# Editing a nanobody against an anti-sigma factor antagonist

The starting design is a 118-residue nanobody that sits on a mostly helical face of an anti-sigma factor antagonist from Dactylosporangium. None of these binders was made or tested, so every structure and outcome is computed rather than measured.

Target: MTIGEERDTASLFVTADAAGGDTVVLTVSGEVDYETAPELRAAVLGAIEPHPAGVVLDLAGLRFMDSSGLGVIVGGWQRAQQADVRYVLRRVPPVIAEQFEMTGLDKVFTFADDQDDASAA

Starting binder: QVKLEESGGGLVQAGGSLRLSCAASGSTFLIDITGWFRQAPGKEREFVADIELGNDSTYYADSVKGRFTIYRDNYKNTVYLQMNSLKPEDTAVYYCNAFAILSLKDYWGQGTQVTVSS

Modelled complex:
């Protein structure tokens, strides 16, 4: 649709930043659904492809995730396992953490303490 | 229980094409992602391409972009890898992988050899 205004499509933002220890931090903000899941997946797989020592998913800004989003995070875990890349989640919002608990993924994923991130300063 | 049967491998000249097939049987409704990995002698297994079955979203490794296409057909239990413009470095055993997100289970095919001669 192009009637007079730019289409506002921003509902997911993902940024990649290098961190110490050969680690890539992906900061995820907004919402993940079937329409935005491919963008998140490309970012996660792109971070893993060069085989860094680790990839950290920072989920503090993630407001919503459906099964498509959950699938992307699990798919990234699978790819990281296959590539021998450490795969760590941090700053997981409570409602998202509950989804991990309901599916048993809390026993599978590695989670970082918020203190670790603060002490890096 | 999921079983994967691969087919379509073989010997082909550089610049040629092959189409690999991965037919799934059993509890196929559990499968969320199907894809292809490959392993050349003396190398680690590497990702090639995959497709999310719920939305047909695809992803390709940089080394195969523009040459390989992953897709599924009307049966939805078979995923294909069309490999065009083949190079000797594509020589490997290609493995089909199916992944069930809810159970965290990987299912692997037996592998099919692709050999690209110069």
């Amino acid at each position: 649709m192009t009637i007079g205004e730019e289409r506002d499509t921003a509902s997911l933002f993902v940024t990649a930043d290098a961190a110490g220890g050969d680690t890539v931090v992906l900061t995820v903000s907004g919402e993940v659904d079937y329409e935005t899941a491919p963008e998140l997946r490309a970012a996660v797989l792109g971070a893993i492809e060069p085989h860094p020592a680790g990839v950290v998913l920072d989920l503090a800004g993630l407001r919503f995730m459906d099964s498509s989003g959950l699938g992307v995070i699990v798919g990234g875990w699978q790819r990281a396992q296959q590539a021998d890349v450490r795969y760590v989640l941090r700053r997981v919002p409570p409602v998202i953490a509950e989804q991990f608990e309901m599916t048993g993924l809390d026993k599978v994923f590695t989670f970082a303490d918020d203190q670790d991130d603060a002490s890096a300063a | 229980q999921v079983k994967l049967e691969e087919s379509g491998g073989g010997l082909v000249q550089a610049g040629g094409s092959l189409r690999l097939s991965c037919a799934a049987s059993g509890s196929t409704f559990l499968i969320d992602i199907t894809g292809w990995f490959r392993q050349a002698p003396g190398k680690e297994r590497e990702f090639v391409a995959d497709i999310e079955l719920g939305n047909d979203s695809t992803y390709y490794a940089d080394s195969v972009k523009g040459r390989f296409t992953i897709y599924r057909d009307n049966y939805k239990n078979t995923v294909y890898l069309q490999m065009n413009s083949l190079k000797p470095e594509d020589t490997a055993v290609y493995y089909c992988n199916a992944f069930a997100i809810l159970s965290l289970k990987d299912y692997w095919g037996q592998g099919t050899q692709v050999t690209v001669s110069s």

Numbering runs sequentially along each chain, not by an antibody scheme. In the binder's CDR2 loop, D50 and E52 form salt bridges with target R41. Its CDR3 loop lays F99, I101 and L104 across a largely nonpolar target patch that includes V74, W77 and L105. The binder's framework adds aromatic side chains against target R79 and Q82.

Each mutant is built from, and compared with, the incumbent: the best design so far.

## F29S

Q: Binder F29, in CDR1, makes no lasting contact with the target. Give me a call on F29S: keep, cut, or indifferent?

A: Keep; predicted binding improves, and this mutant becomes the incumbent. Serine makes no lasting contact either, although binder D106 now rests against target Q78. Any benefit is probably indirect.

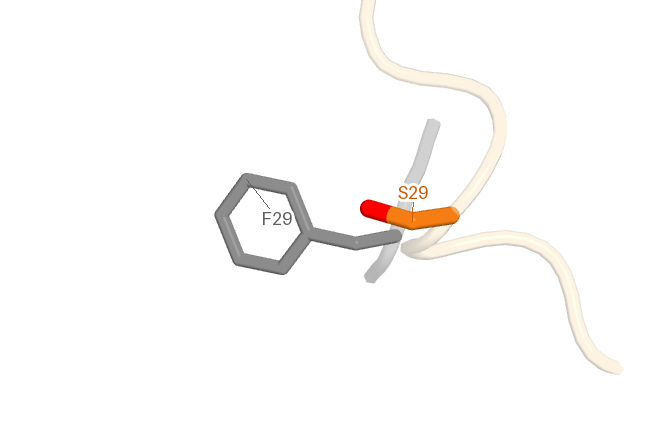
F29S, with the old side chain gray and the new one orange; target residues are blue in close-ups, but none is near enough to appear here. Throughout, dashed lines are the polar contacts of just the one model drawn; the description keeps to bonds found in a majority of the models.

## N97S

Q: Binder N97, in CDR3, hydrogen-bonds to target Q78. Could N97S give the binder a tighter hold?

A: No, a looser hold is predicted. The bond disappears, and binder F37 loses its contact with target R79. Serine is probably too short to reach the glutamine.

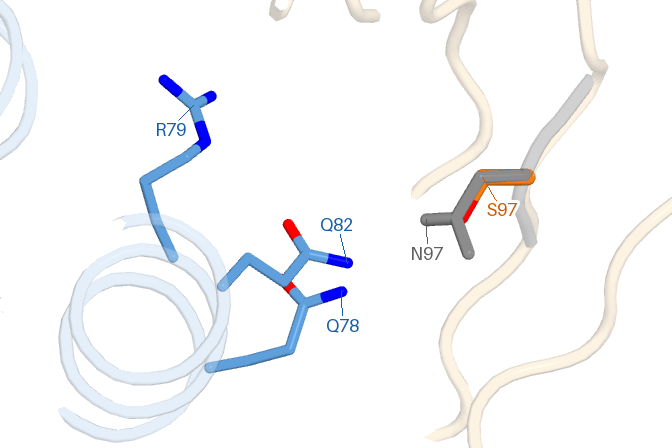
N97S beside target Q78, R79 and Q82.

## I33Y

Q: Binder I33, in CDR1, only grazes target R41, G75 and R79. Would I33Y be expected to raise or lower binding relative to the incumbent?

A: Lower it, most likely. Tyrosine lies against target R41 and hydrogen-bonds to it, but binder N97 loses its bond to target Q78. Making room for the ring may disturb the neighbouring interface.

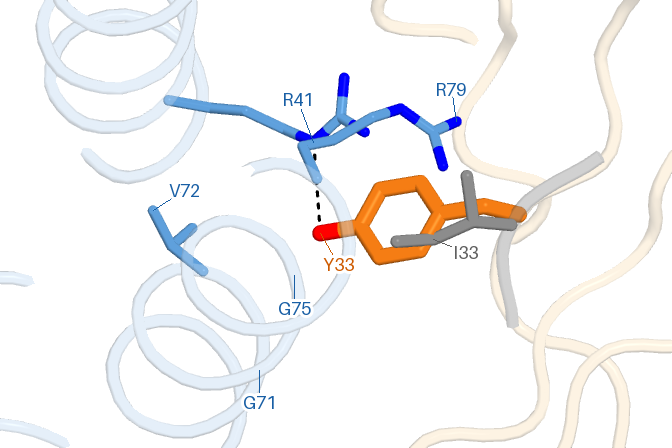
I33Y among target R41, G71, V72, G75 and R79.

## G54M

Q: Binder G54, in CDR2, brushes target Y34. Is complex formation favoured or disfavoured by G54M?

A: Neither; predicted formation is about the same, and the incumbent stays. Methionine only skims target Y34 and S68, apparently burying too little surface to matter.

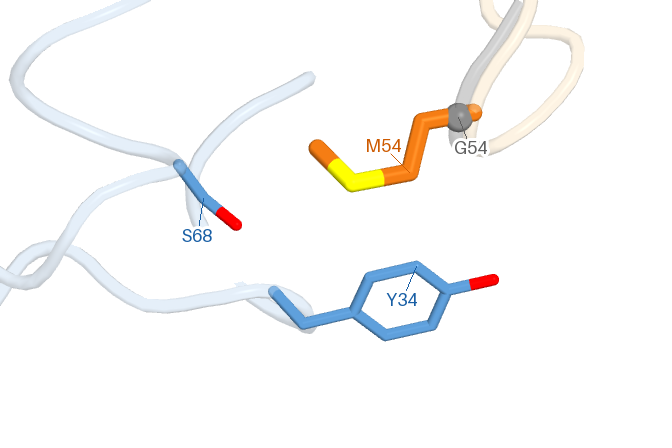
G54M near target Y34 and S68.

## Y59H

Q: Binder Y59, in CDR2, rests on target A42 and L45 and hydrogen-bonds to E49. Following Y59H, how does the binder compare with the incumbent?

A: It is predicted to bind far worse, with no reliable placement on the target. The smaller, more polar histidine probably cannot both cover the nonpolar patch and reach the glutamate.

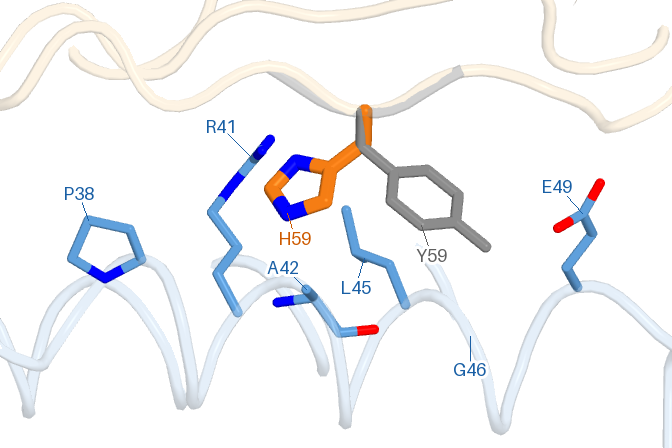
Y59H laid onto the earlier design's pose, near target A42, L45 and E49.

## L104F

Q: Binder L104, in CDR3, nestles against target W77, L105 and V108. What is the expected binding outcome of L104F?

A: Probably much diminished binding. The modelled complex is too uncertain to show new contacts. Both side chains are hydrophobic, so the likely problem is the size or shape of the rigid ring.

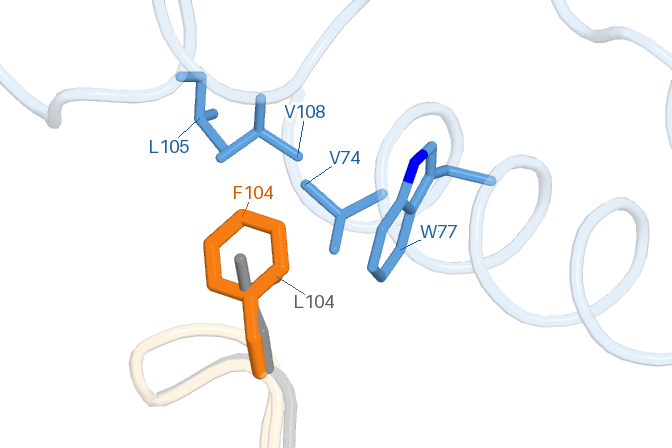
L104F among target V74, W77, L105 and V108.

## I33R

Q: Binder I33 lightly touches target R41, G75 and R79. What is your call on I33R: keep, cut, or indifferent?

A: Cut; predicted binding worsens sharply, and no trustworthy bound arrangement emerges. A long, positive side chain between target arginines plausibly brings both crowding and repulsion.

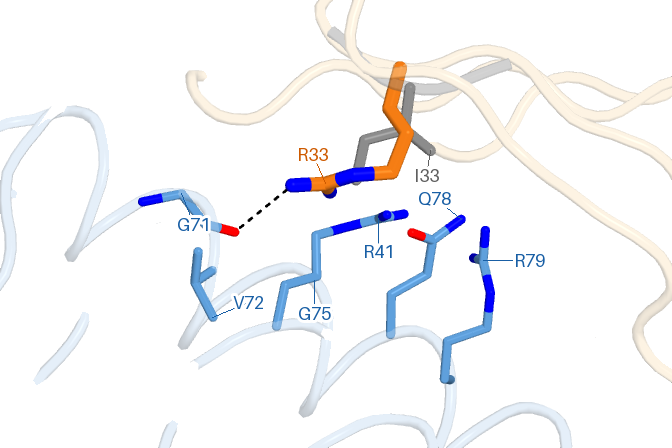
I33R with nearby target residues, including R41, G75 and R79.

## Y59G

Q: Binder Y59 spans target A42 and L45 to bond with E49. Could Y59G tighten the hold on the target?

A: No, the predicted hold is far looser, and the binder's position becomes uncertain. Glycine removes ring and hydroxyl together, presumably giving up both packing and hydrogen bonding.

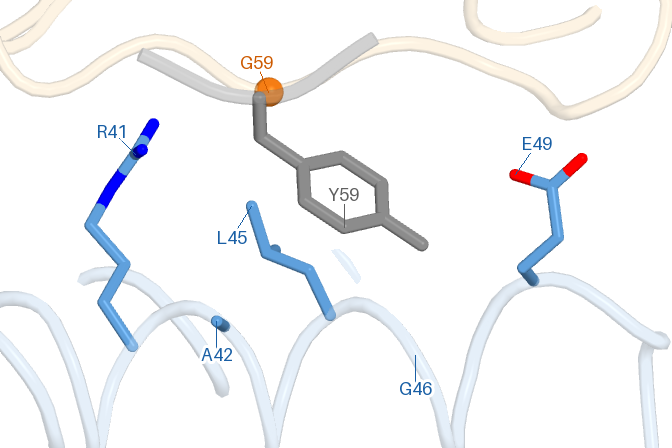
Y59G beside target R41, A42, L45, G46 and E49.

## E52L

Q: In the incumbent, binder E52 makes only glancing contact with target R41. Should we expect E52L to raise or lower binding?

A: Lower it, most likely, and by a lot. The mutant cannot be placed with confidence. Leucine may fit poorly beside the arginine while sacrificing some charge attraction, but so faint a contact does not explain so large a loss.

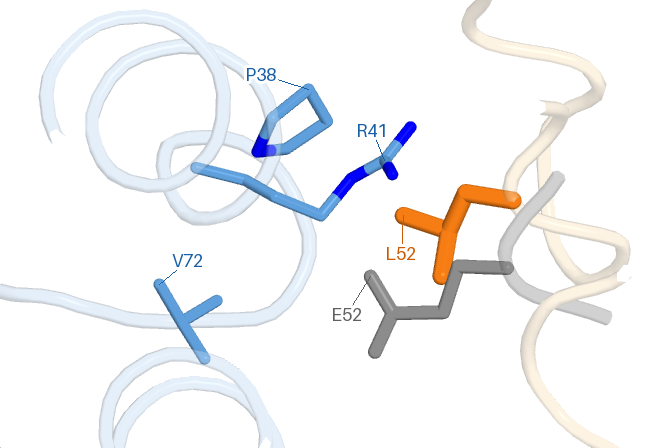
E52L near target P38, R41 and V72.

## S57D/I101V

Q: Binder S57, in CDR2, touches target P38, while binder I101, in CDR3, lies on target G71 and V74. Does S57D/I101V favour or disfavour complex formation?

A: Formation is favoured in the prediction, and both edits join F29S in the incumbent. Aspartate stays against target P38 and adds a salt bridge to R41, while valine keeps target V74 but leaves G71. The salt bridge is a plausible cause, though the edits arrive together and neither can take the credit alone.

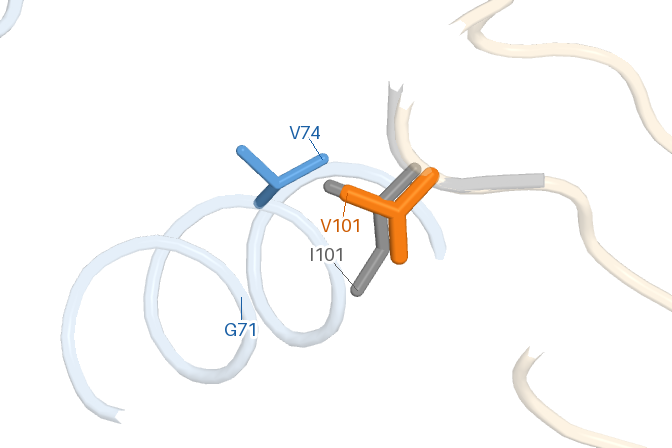
I101V beside target G71 and V74.

## F99V

Q: Binder F99, in CDR3, covers target V74 and Q78. After F99V, how does binding compare with the incumbent's?

A: It is computed to be worse. Valine retains target Q78 but loses V74, and binder L104 comes away from target W77. Binder E52 gains packing with target R41, and binder N97 a hydrogen bond to target Q82, but these apparently cannot replace the lost hydrophobic coverage.

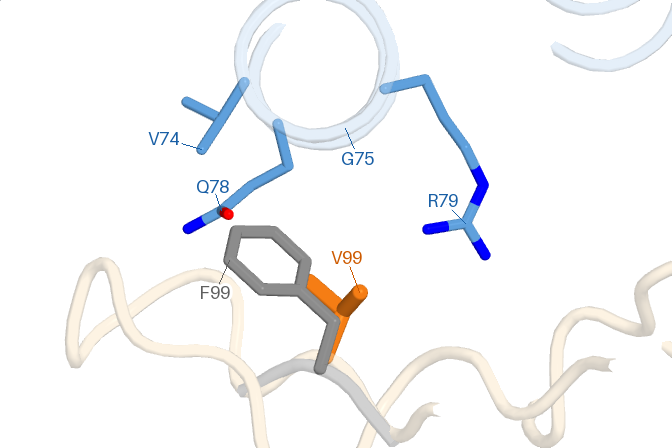
F99V among target V74, G75, Q78 and R79.

## I33F

Q: Binder I33 now just brushes target R41 and G75. What binding outcome is expected from I33F?

A: Probably greatly diminished binding, with no dependable pose. Tyrosine, arginine and phenylalanine differ in chemistry but are all larger than isoleucine, which suggests that space here is limited.

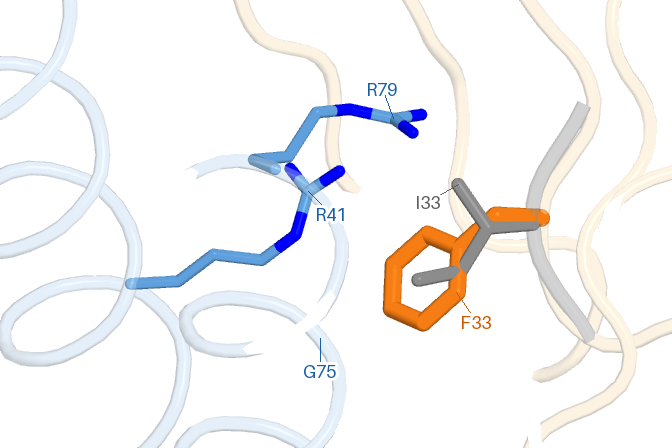
I33F laid onto the earlier design's pose, near target R41, G75 and R79.

## Y59N

Q: Binder Y59 still contacts target A42, L45 and E49, and now also hydrogen-bonds to the backbone of target G46. Make the call on Y59N: keep, cut, or indifferent?

A: Cut; modelled binding falls steeply, and the bound position is unresolved. Asparagine can form hydrogen bonds, but like histidine and glycine it probably lacks the necessary reach and nonpolar surface.

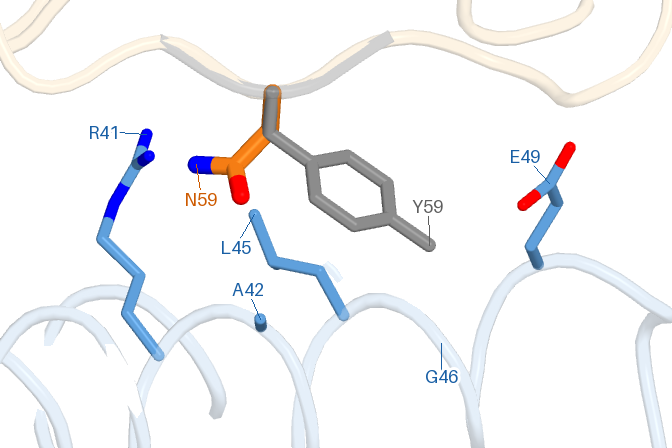
Y59N laid onto the earlier design's pose, near target A42, L45, G46 and E49.

## D57F

Q: Binder D57 leans on target P38 and forms a salt bridge with R41. Could D57F give a tighter hold?

A: No, a much looser one is predicted. Phenylalanine still meets target P38, and binder E52 settles against target R41, but the salt bridge is gone. Lost charge pairing is a likely cause, and the added bulk may contribute.

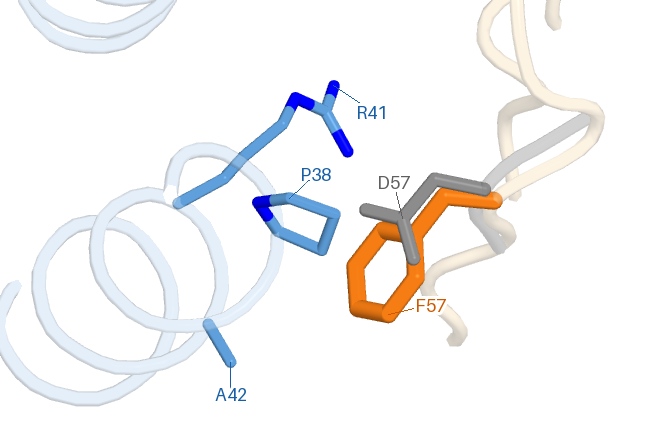
D57F beside target P38, R41 and A42.

## N55L

Q: Binder N55, in CDR2, sits against target Y34. Relative to the incumbent, would N55L be expected to raise or lower binding?

A: Raise it, most likely, and by a wide margin, so the edit is carried forward. Leucine contacts both target Y34 and P38. Target R41 also gains packing from binder E52 and a backbone hydrogen bond with binder D57. A nonpolar side chain probably suits the tyrosine and proline rings better than an amide does.

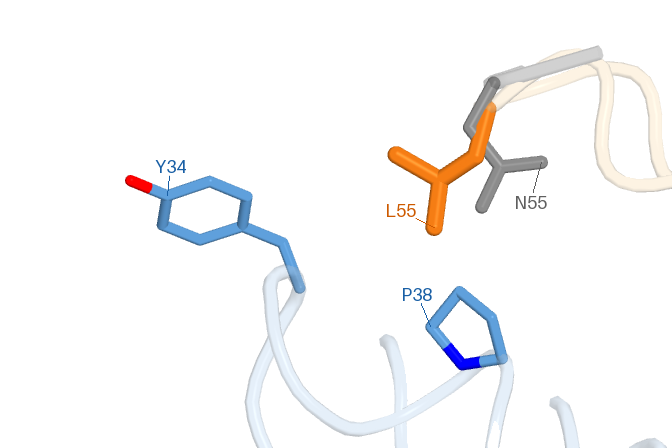
N55L beside target Y34 and P38.

## E52F

Q: Binder E52 now lies against target R41. Is complex formation favoured or disfavoured by E52F?

A: Favoured, by prediction, and the mutant becomes the incumbent. The ring keeps target R41 and extends to G71 and V72. Binder L55 trades target P38 for A37, while binder F37 and D106 lose their packing with target R79 and Q78, respectively.

Since leucine fares badly here, hydrophobicity alone is an unlikely explanation, and the ring's reach and flat face may matter. The two mutants come from different incumbents, however, so binder D57 or L55 may also make the glutamate easier to spare.

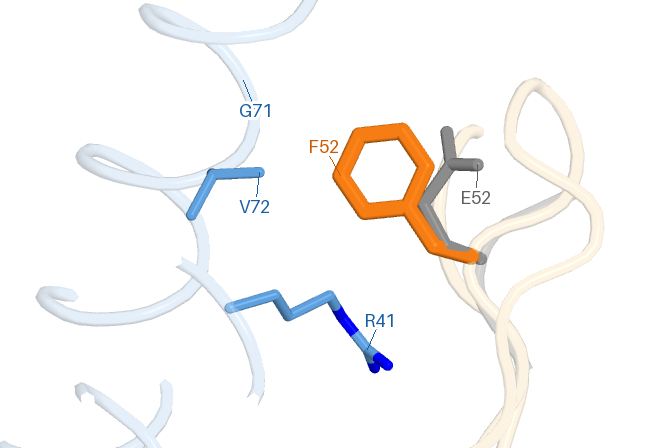
E52F against target R41, G71 and V72.

## What this target wants from a binder

The best design overall is F29S/E52F/N55L/S57D/I101V. It is predicted to bind far better than the starting design, with a confidently modelled interface.

Final binder: QVKLEESGGGLVQAGGSLRLSCAASGSTSLIDITGWFRQAPGKEREFVADIFLGLDDTYYADSVKGRFTIYRDNYKNTVYLQMNSLKPEDTAVYYCNAFAVLSLKDYWGQGTQVTVSS

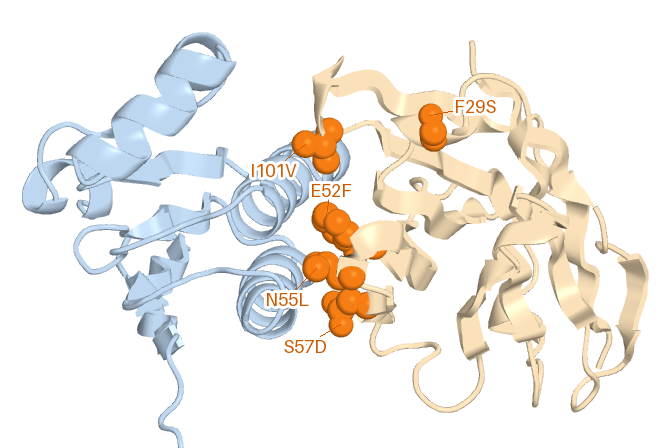
The whole final complex, with the target pale blue, the binder pale orange and the side chains that differ from the start as orange spheres.

Around target R41, the predictions favour acidic partners alongside nonpolar packing. Binder D50 forms salt bridges with target R41 and R79, and binder D57 with R41. An aromatic ring at binder 52 reaches target G71 and V72, and leucine at binder 55 covers target Y34 and A37. Binder 59 favours tyrosine, which rests on target A42 and L45 while bonding to G46 and E49.

In CDR3, the predictions favour asparagine at 97 to bond with target Q78, phenylalanine at 99 to cover target V74, and leucine at 104 against target W77, L105 and V108. Valine fits at binder 101, though its own effect is unknown. Away from the interface, serine is preferred to phenylalanine at binder 29.

On the binder, the predictions argue against enlarging I33 or L104, shrinking Y59, N97 or F99, and putting phenylalanine at 57. Leucine at 52 is also disfavoured in the setting where it is tried.